# Side-chain replacements in a minibinder against histidyl-tRNA synthetase

The target was a Bacteroidota sequence, possibly a single domain, from histidyl-tRNA synthetase, the enzyme that attaches histidine to its tRNA. The binding site spanned several helices, a sheet and adjoining loops, mixing hydrophobic and charged surfaces.

Target sequence: MSEYRLLSLEELQEMEKEFVNYLVVNGIAAEDWERMKNEEPTKAERLIELFSDMVFETIMRNVQYLEYREKKEIITFQCLEDKLVLVGMKADGDSDADFTSQEYIKKAMVSPPDGLKVYTSEKKYQKKREIEIFEMTQRGCIISEGNMFKTLCLALE

Starting 64-residue binder: RRRNEVTVRDLPGDLAARASYLVLDGDTGAGLTRLERIFRRLSRRRDENAEESFPEMVRREFLN

Here is the predicted structure of the unmutated complex.
């Protein structure tokens, strides 16, 4: 049973080099893989599960920032070793804000309309860090470079 | 210690020049590793049958 999830076919195709290297490390030549899928399907599935978990673990271990965007709310996170720190921005439901628009955000930073609130909190991980980060990505967060988090932090100084 | 400290502020106007530069430059994905970029591009929101939205979960878990 996978700790994270199985990679989709499209994901595996995009990670073909990584998967071939994983097979080699496990003593399986790439040309033998097609035979193994047909003759040992349970073993083949187990290798895909192990590879999938290794891929997600590696990706999540390197994640430093997450963000979630809707039209009227953006929530950003810094993924520290022992805790998540969030900084979010929310607009009134009556506003015409669109935080999914880079043009809107650019204008709002120059001339902020009334009703934009910036907020922060933090919480220690309650599960393994990489599992918790992965779960957040499954709920709509994306991996980010952290520039929006850092920008919103300036508003809290 | 289960209570999270929450701070709320209005968005200040006097930081705009630096903030606009940071926002414009920053979230292209260019600083991510190859696997991170593949994941970001190909990941999709799971079918969520949950009654709770992500912002609602954040309010429950982080903002109390």
């Amino acid at each position: 049973m996978s700790e994270y999830r199985l990679l989709s076919l499209e994901e595996l195709q995009e990670m073909e080099k990584e998967f071939v290297n994983y097979l080699v490390v496990n003593g399986i030549a790439a040309e033998d893989w097609e035979r193994m899928k047909n003759e040992e399907p349970t073993k083949a599935e187990r290798l895909i599960e192990l590879f999938s978990d290794m891929v997600f673990e590696t990706i999540m271990r390197n994640v430093q920032y997450l963000e979630y965007r809707e039209k009227k709310e953006i929530i950003t996170f810094q993924c520290l070793e022992d805790k998540l720190v969030l900084v979010g921005m929310k607009a009134d439901g009556d506003s015409d804000a669109d935080f999914t628009s880079q043009e809107y955000i650019k204008k709002a930073m120059v001339s902020p309309p009334d009703g934009l609130k910036v907020y922060t909190s933090e919480k220690k991980y309650q599960k393994k860090r990489e599992i918790e980060i992965f779960e957040m990505t499954q709920r709509g967060c994306i991996i980010s470079e952290g520039n929006m988090f850092k920008t919103l932090c300036l508003a809290l100084e | 210690r289960r209570r999270n400290e929450v701070t709320v502020r209005d968005l200040p106007g006097d930081l705009a020049a630096r903030a606009s530069y940071l926002v414009l430059d920053g979230d292209t994905g260019a600083g991510l590793t190859r696997l991170e970029r593949i994941f970001r591009r190909l990941s999709r929101r799971r079918d969520e049958n949950a009654e709770e939205s992500f912002p609602e979960m954040v309010r429950r878990e982080f903002l109390n």

All structures were computed, and each change in binding was inferred from how a prediction model rated the interface, not from measurement.

## Round 1: A17R/L35Q

A17R/L35Q increased predicted affinity and became the working design. Binder position 17, in the first helix, had no stable contact as either residue. In the second helix, Q35 retained the leucine's packing against target M15 and I59 but no longer packed against E18. A polar amide may suit this border between hydrophobic and acidic residues, although the paired replacements could not be credited separately.

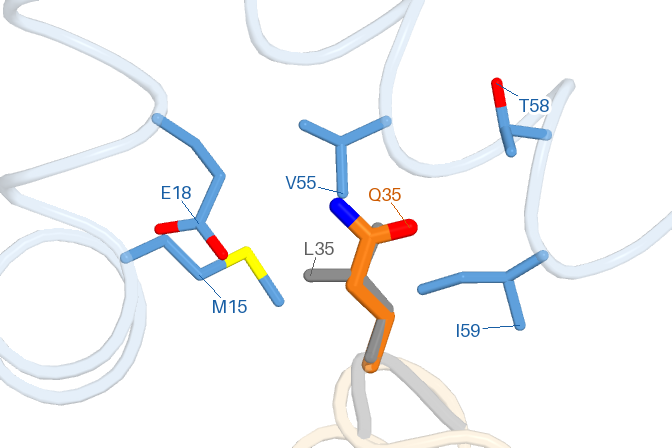
L35Q near target M15, E18 and I59, with the old side chain gray, the new one orange and target residues blue. Here and below, any dashes link polar atoms that lie close in one sampled model; the text follows the consensus of the predictions, so the two can differ.

## Round 2: R17E/Q35L

R17E/Q35L came out behind in the prediction and was discarded. Binder E17 made no lasting contact, while L35 regained target E18 and added V55. The pose shifted, separating binder V8, L11 and L15 from target K117, P112 and L154, respectively. Extra local packing thus coincided with losses elsewhere.

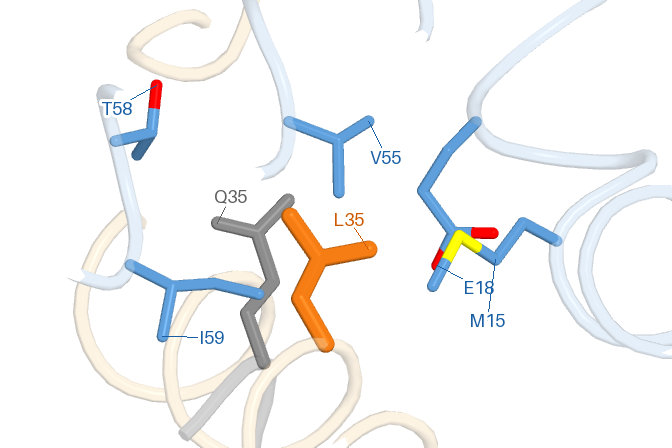
Q35L beside target M15, E18, V55 and I59.

## Round 3: E5R

E5R left predicted affinity essentially unchanged and was not kept. Either side chain at this binder loop position only grazed target T120 and S121, which probably explained the tolerance of a charge reversal.

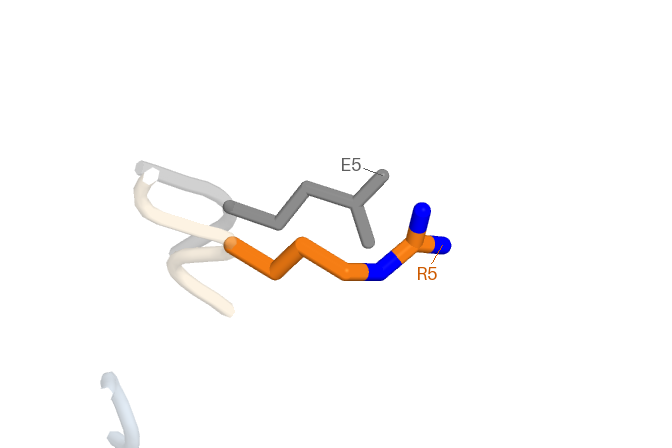
E5R, with no target residue near enough to draw.

## Round 4: V23L/Q35A

V23L/Q35A was expected to be a far weaker binder and was discarded. Binder V23, in the first helix, had packed against target T151 and formed a backbone hydrogen bond to Q102. In a shifted pose, L23 met target N21 instead. Binder A35 still touched target M15 and I59, but binder V8, L11 and L15 again lost packing.

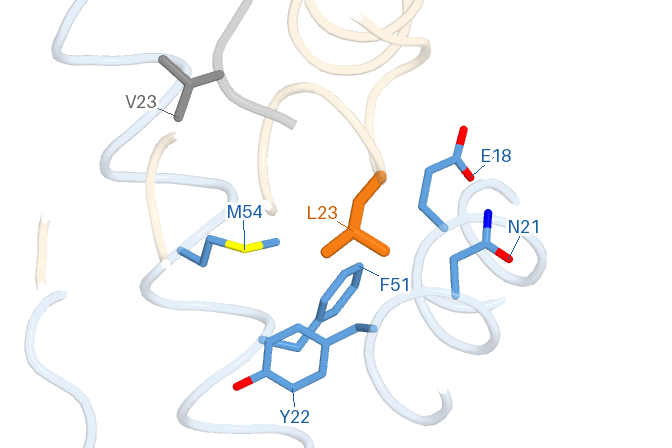
V23L near target E18, N21 and Y22, with the old binder overlaid on the new pose.

## Round 5: G29H/R41S

G29H/R41S was predicted to diminish binding and was dropped. In the binder's central loop, H29 lost the glycine's backbone hydrogen bond to target E145. In the second helix, the short, neutral S41 gave up the arginine's salt bridge to target E14. Either loss could have been responsible.

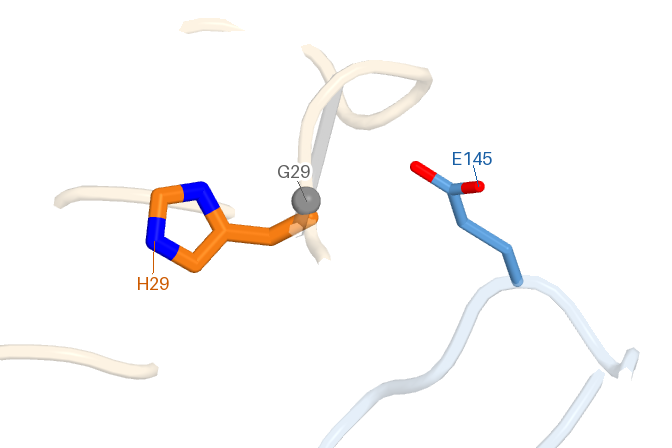
G29H next to target E145.

## Round 6: A30F

With A30F, the prediction hardly moved, and alanine was retained. Both residues bonded to target E145 through the binder's loop backbone, and the aromatic ring found no packing partner.

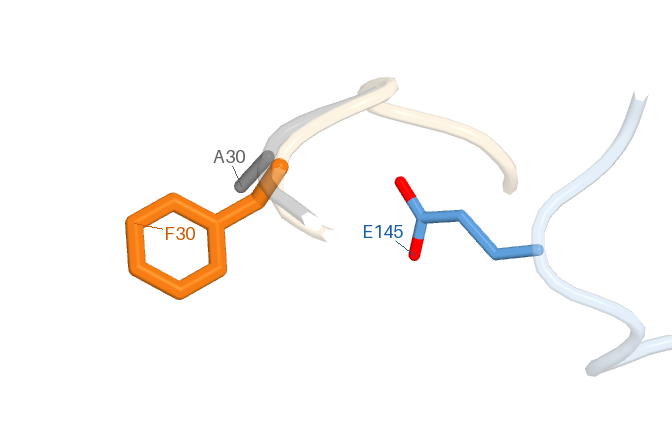
A30F next to target E145.

## Round 7: V6I

V6I made no clear difference to predicted binding and was not adopted. In the binder's N-terminal loop, valine brushed target T120 and isoleucine also brushed Y119, apparently too lightly to matter.

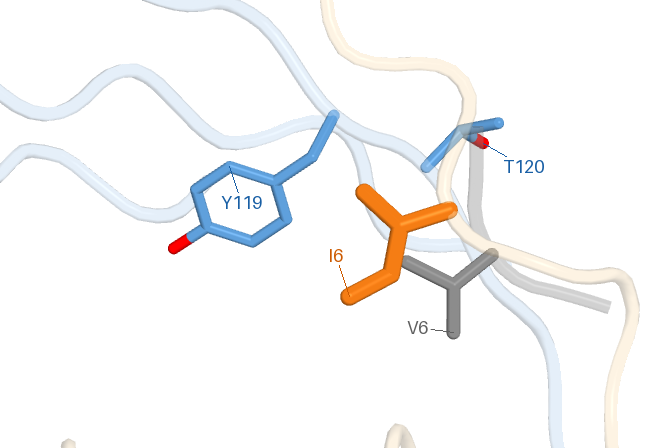
V6I alongside target Y119 and T120.

## Round 8: R18K/R59K

R18K/R59K came out level in the prediction and was set aside. The lysines, in the binder's first and third helices, preserved the charge but lost the salt bridges from R18 to target E157 and from R59 to target E73. Binder position 59 also ceased to crowd the positive target K90, perhaps offsetting the losses.

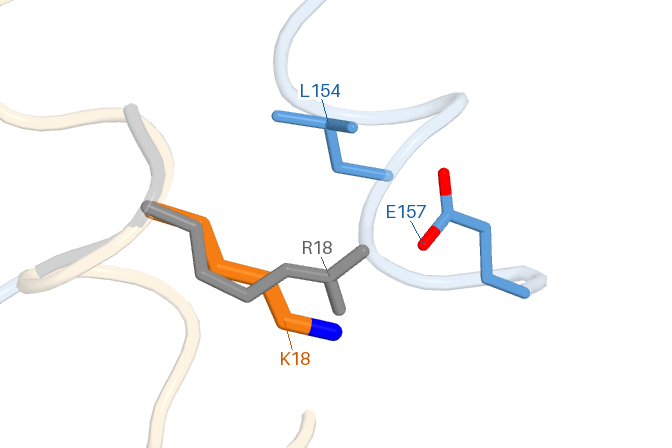
R18K near target L154 and E157.

## Round 9: Q35A

Q35A alone made the design far less likely to bind, by the model, and was rejected. Binder A35 still contacted target M15 and I59, yet the pose shifted and binder V8, L11 and L15 lost packing as in round 4. Q35A was therefore sufficient to account for that earlier decline. Glutamine's reach and polar tip may together have steadied the pose better than alanine or leucine did.

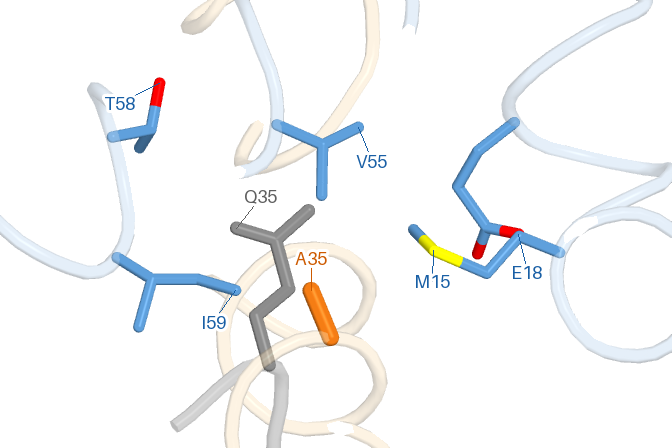
Q35A beside target M15, E18 and I59.

## Round 10: R46Q

Predicted affinity held steady with R46Q, which was not carried forward. In the loop after the binder's second helix, R46 had only skimmed target Y68. Q46 packed against target Q138 and formed a backbone hydrogen bond with it, without evident benefit.

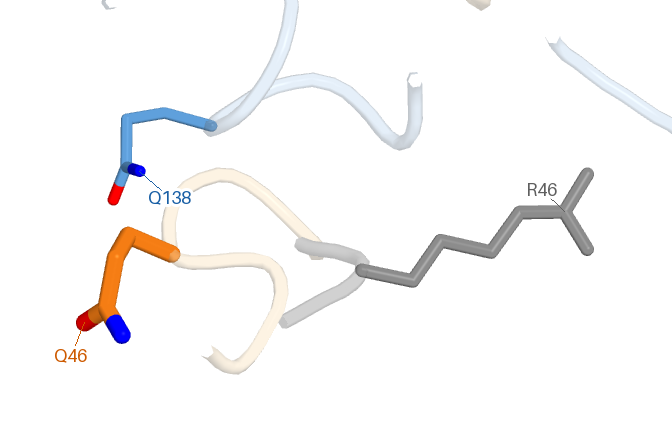
R46Q near target Q138, with the old binder overlaid on the new pose.

## Round 11: E5Q/M57F

E5Q/M57F was expected to bind about as well as the working design, which was retained. Binder Q5 remained peripheral. In the third helix, F57 packed against target M136 and R139, whereas methionine had made only glancing contact with R139. The contacts did not explain why this added packing brought no gain.

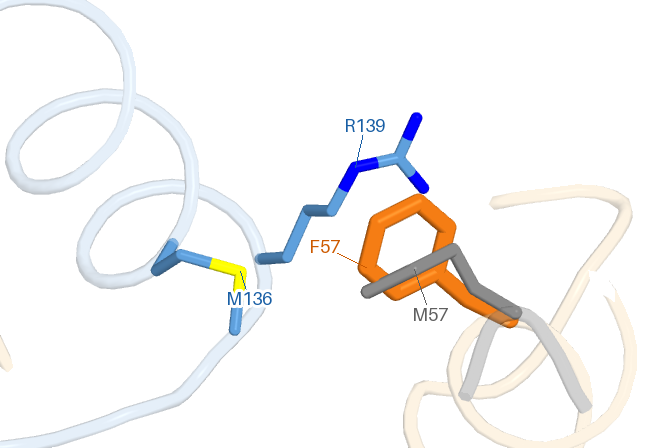
M57F against target M136 and R139.

## Round 12: F54Y/P55G

F54Y/P55G decreased predicted affinity and was discarded. In the binder's third helix, F54 had occupied a pocket of target Y68, I75, F77, M136, R139 and C141. Y54 lost I75, and G55 gave up the proline's packing against Y68 and I75. A hydroxyl in a largely hydrophobic pocket, a more flexible backbone, or both may have been unfavorable.

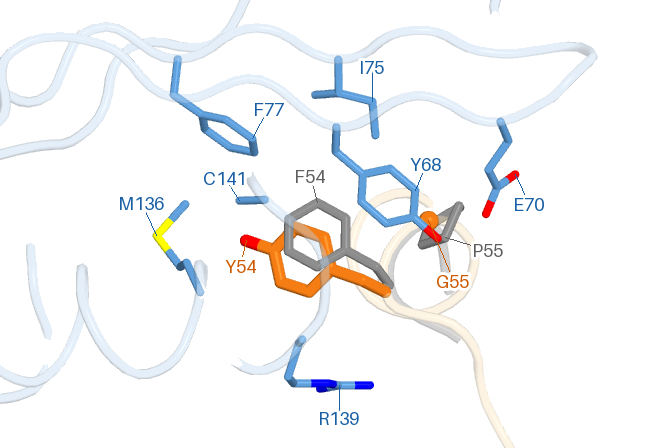
F54Y/P55G among target Y68, I75, F77 and M136.

## Round 13: D27N

D27N was predicted to boost binding and became the working design. In the binder's central loop, D27 had bonded to the backbone of target E145 but lay close to the negative charges of both E67 and E145. N27 instead hydrogen-bonded to E67 and stayed packed against S144. Relief of repulsion by a neutral side chain of similar size was the likely explanation. Elsewhere, binder R17 gained a hydrogen bond to the backbone of target M109.

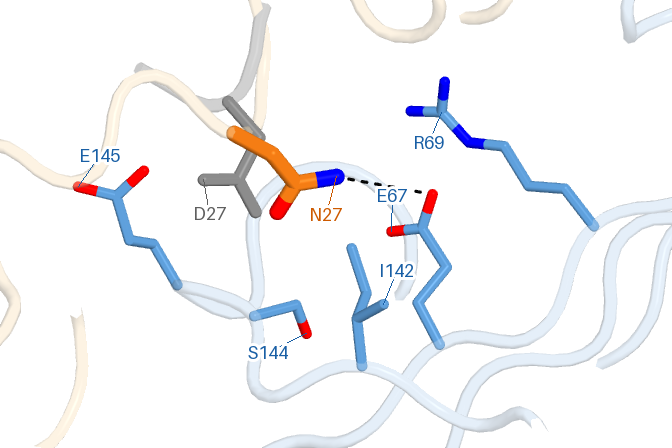
D27N among target E67, S144 and E145.

## Round 14: N27D/F54I

N27D/F54I was less likely to bind, by the model, and was dropped. Binder D27 again faced the charges of target E67 and E145, while the smaller I54 stayed in its pocket but lost target I75. Given round 13, the restored charge probably contributed, leaving the effect of F54I uncertain.

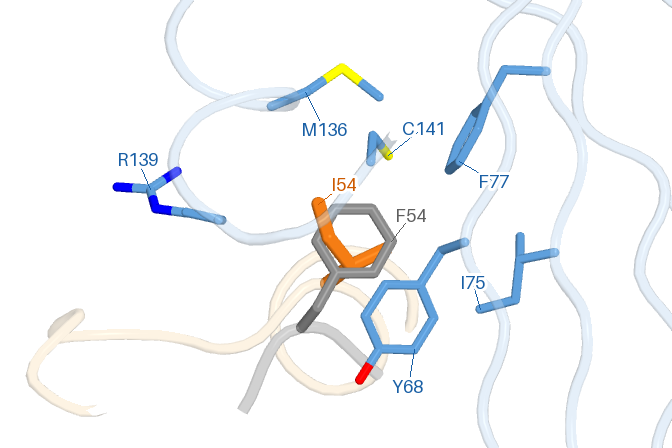
F54I among target Y68, I75, F77 and M136.

## Round 15: L11Y

Predicted affinity fell sharply with L11Y, which was rejected. Just after the binder's strand, L11 had nestled among target M89, L116, V118 and L152 and formed a backbone hydrogen bond with L116. Y11 merely grazed target A155, and the backbone bonds from binder T7 and R9 to target T120 and V118 also disappeared. Tyrosine was probably too bulky for the pocket and dislodged the adjoining segment.

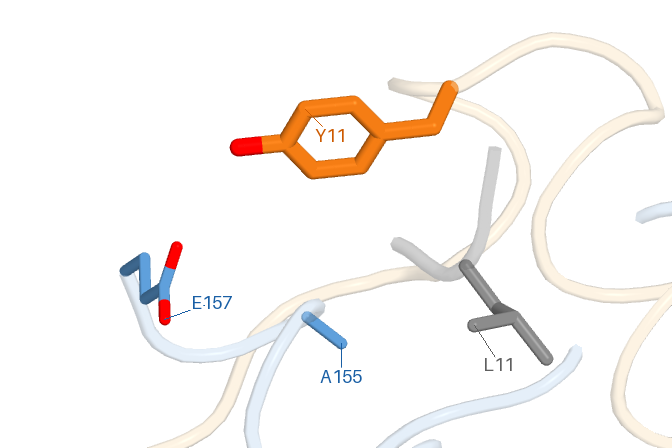
L11Y near target A155 and E157, with the old binder overlaid on the new pose.

## Round 16: S20L

S20L had little effect on predicted binding and was not kept. In the binder's first helix, serine had contacted target A108 and M109, whereas leucine reached F99, I105 and A108. The new hydrophobic packing may have been balanced by losses elsewhere, including binder R17's packing against target M109.

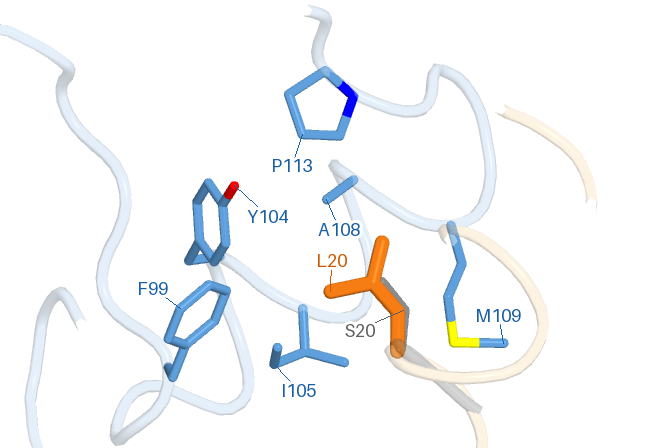
S20L among target F99, I105, A108 and M109.

## Round 17: E5R

E5R, now on the N27 background, came out behind in the prediction and was discarded. Binder E5 had no stable contact and R5 only brushed target T120, so local contacts did not explain the difference from round 3. Farther away, binder R17 lost its hold on target M109, and binder L11 exchanged target L152 for M109 and P112.

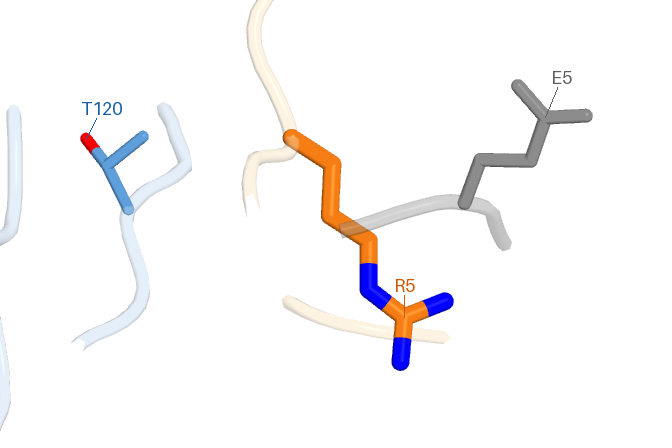
E5R near target T120, with the old binder overlaid on the new pose.

## Final design

The best design, from round 13, carried A17R/D27N/L35Q. It was expected to be a far stronger binder than the starting design, and its interface was predicted with confidence.

Final sequence: RRRNEVTVRDLPGDLARRASYLVLDGNTGAGLTRQERIFRRLSRRRDENAEESFPEMVRREFLN

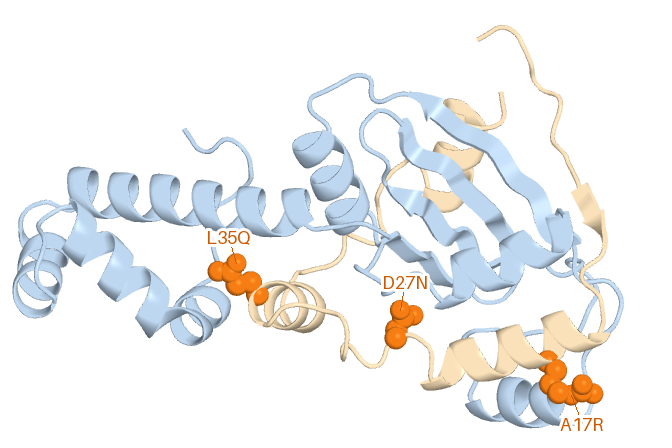
The final complex, with the target pale blue, the binder pale orange and side chains differing from the start as orange spheres.

## What the predictions favored

The predictions favored leucine over bulky tyrosine at binder position 11, where it filled a hydrophobic pocket beside the backbone pairing with the target's sheet. They preferred glutamine at binder position 35, against target M15 and I59, and strongly disfavored alanine there. At binder position 27, neutral asparagine suited target E67 and E145 better than aspartate did.

Binder G29, R41, F54 and P55 appeared worth preserving, for backbone bonding, a salt bridge and hydrophobic packing, although each was replaced only alongside another residue. Binder F39 and F62 also packed into hydrophobic patches but were never tested. Larger side chains at binder positions 6, 20, 30 and 57 offered no predicted gain, and arginine at position 5 was neutral at best. Overall, the modelled interface favored snugly filled pockets and intact backbone hydrogen bonds, with no negative charge facing target E67 and E145.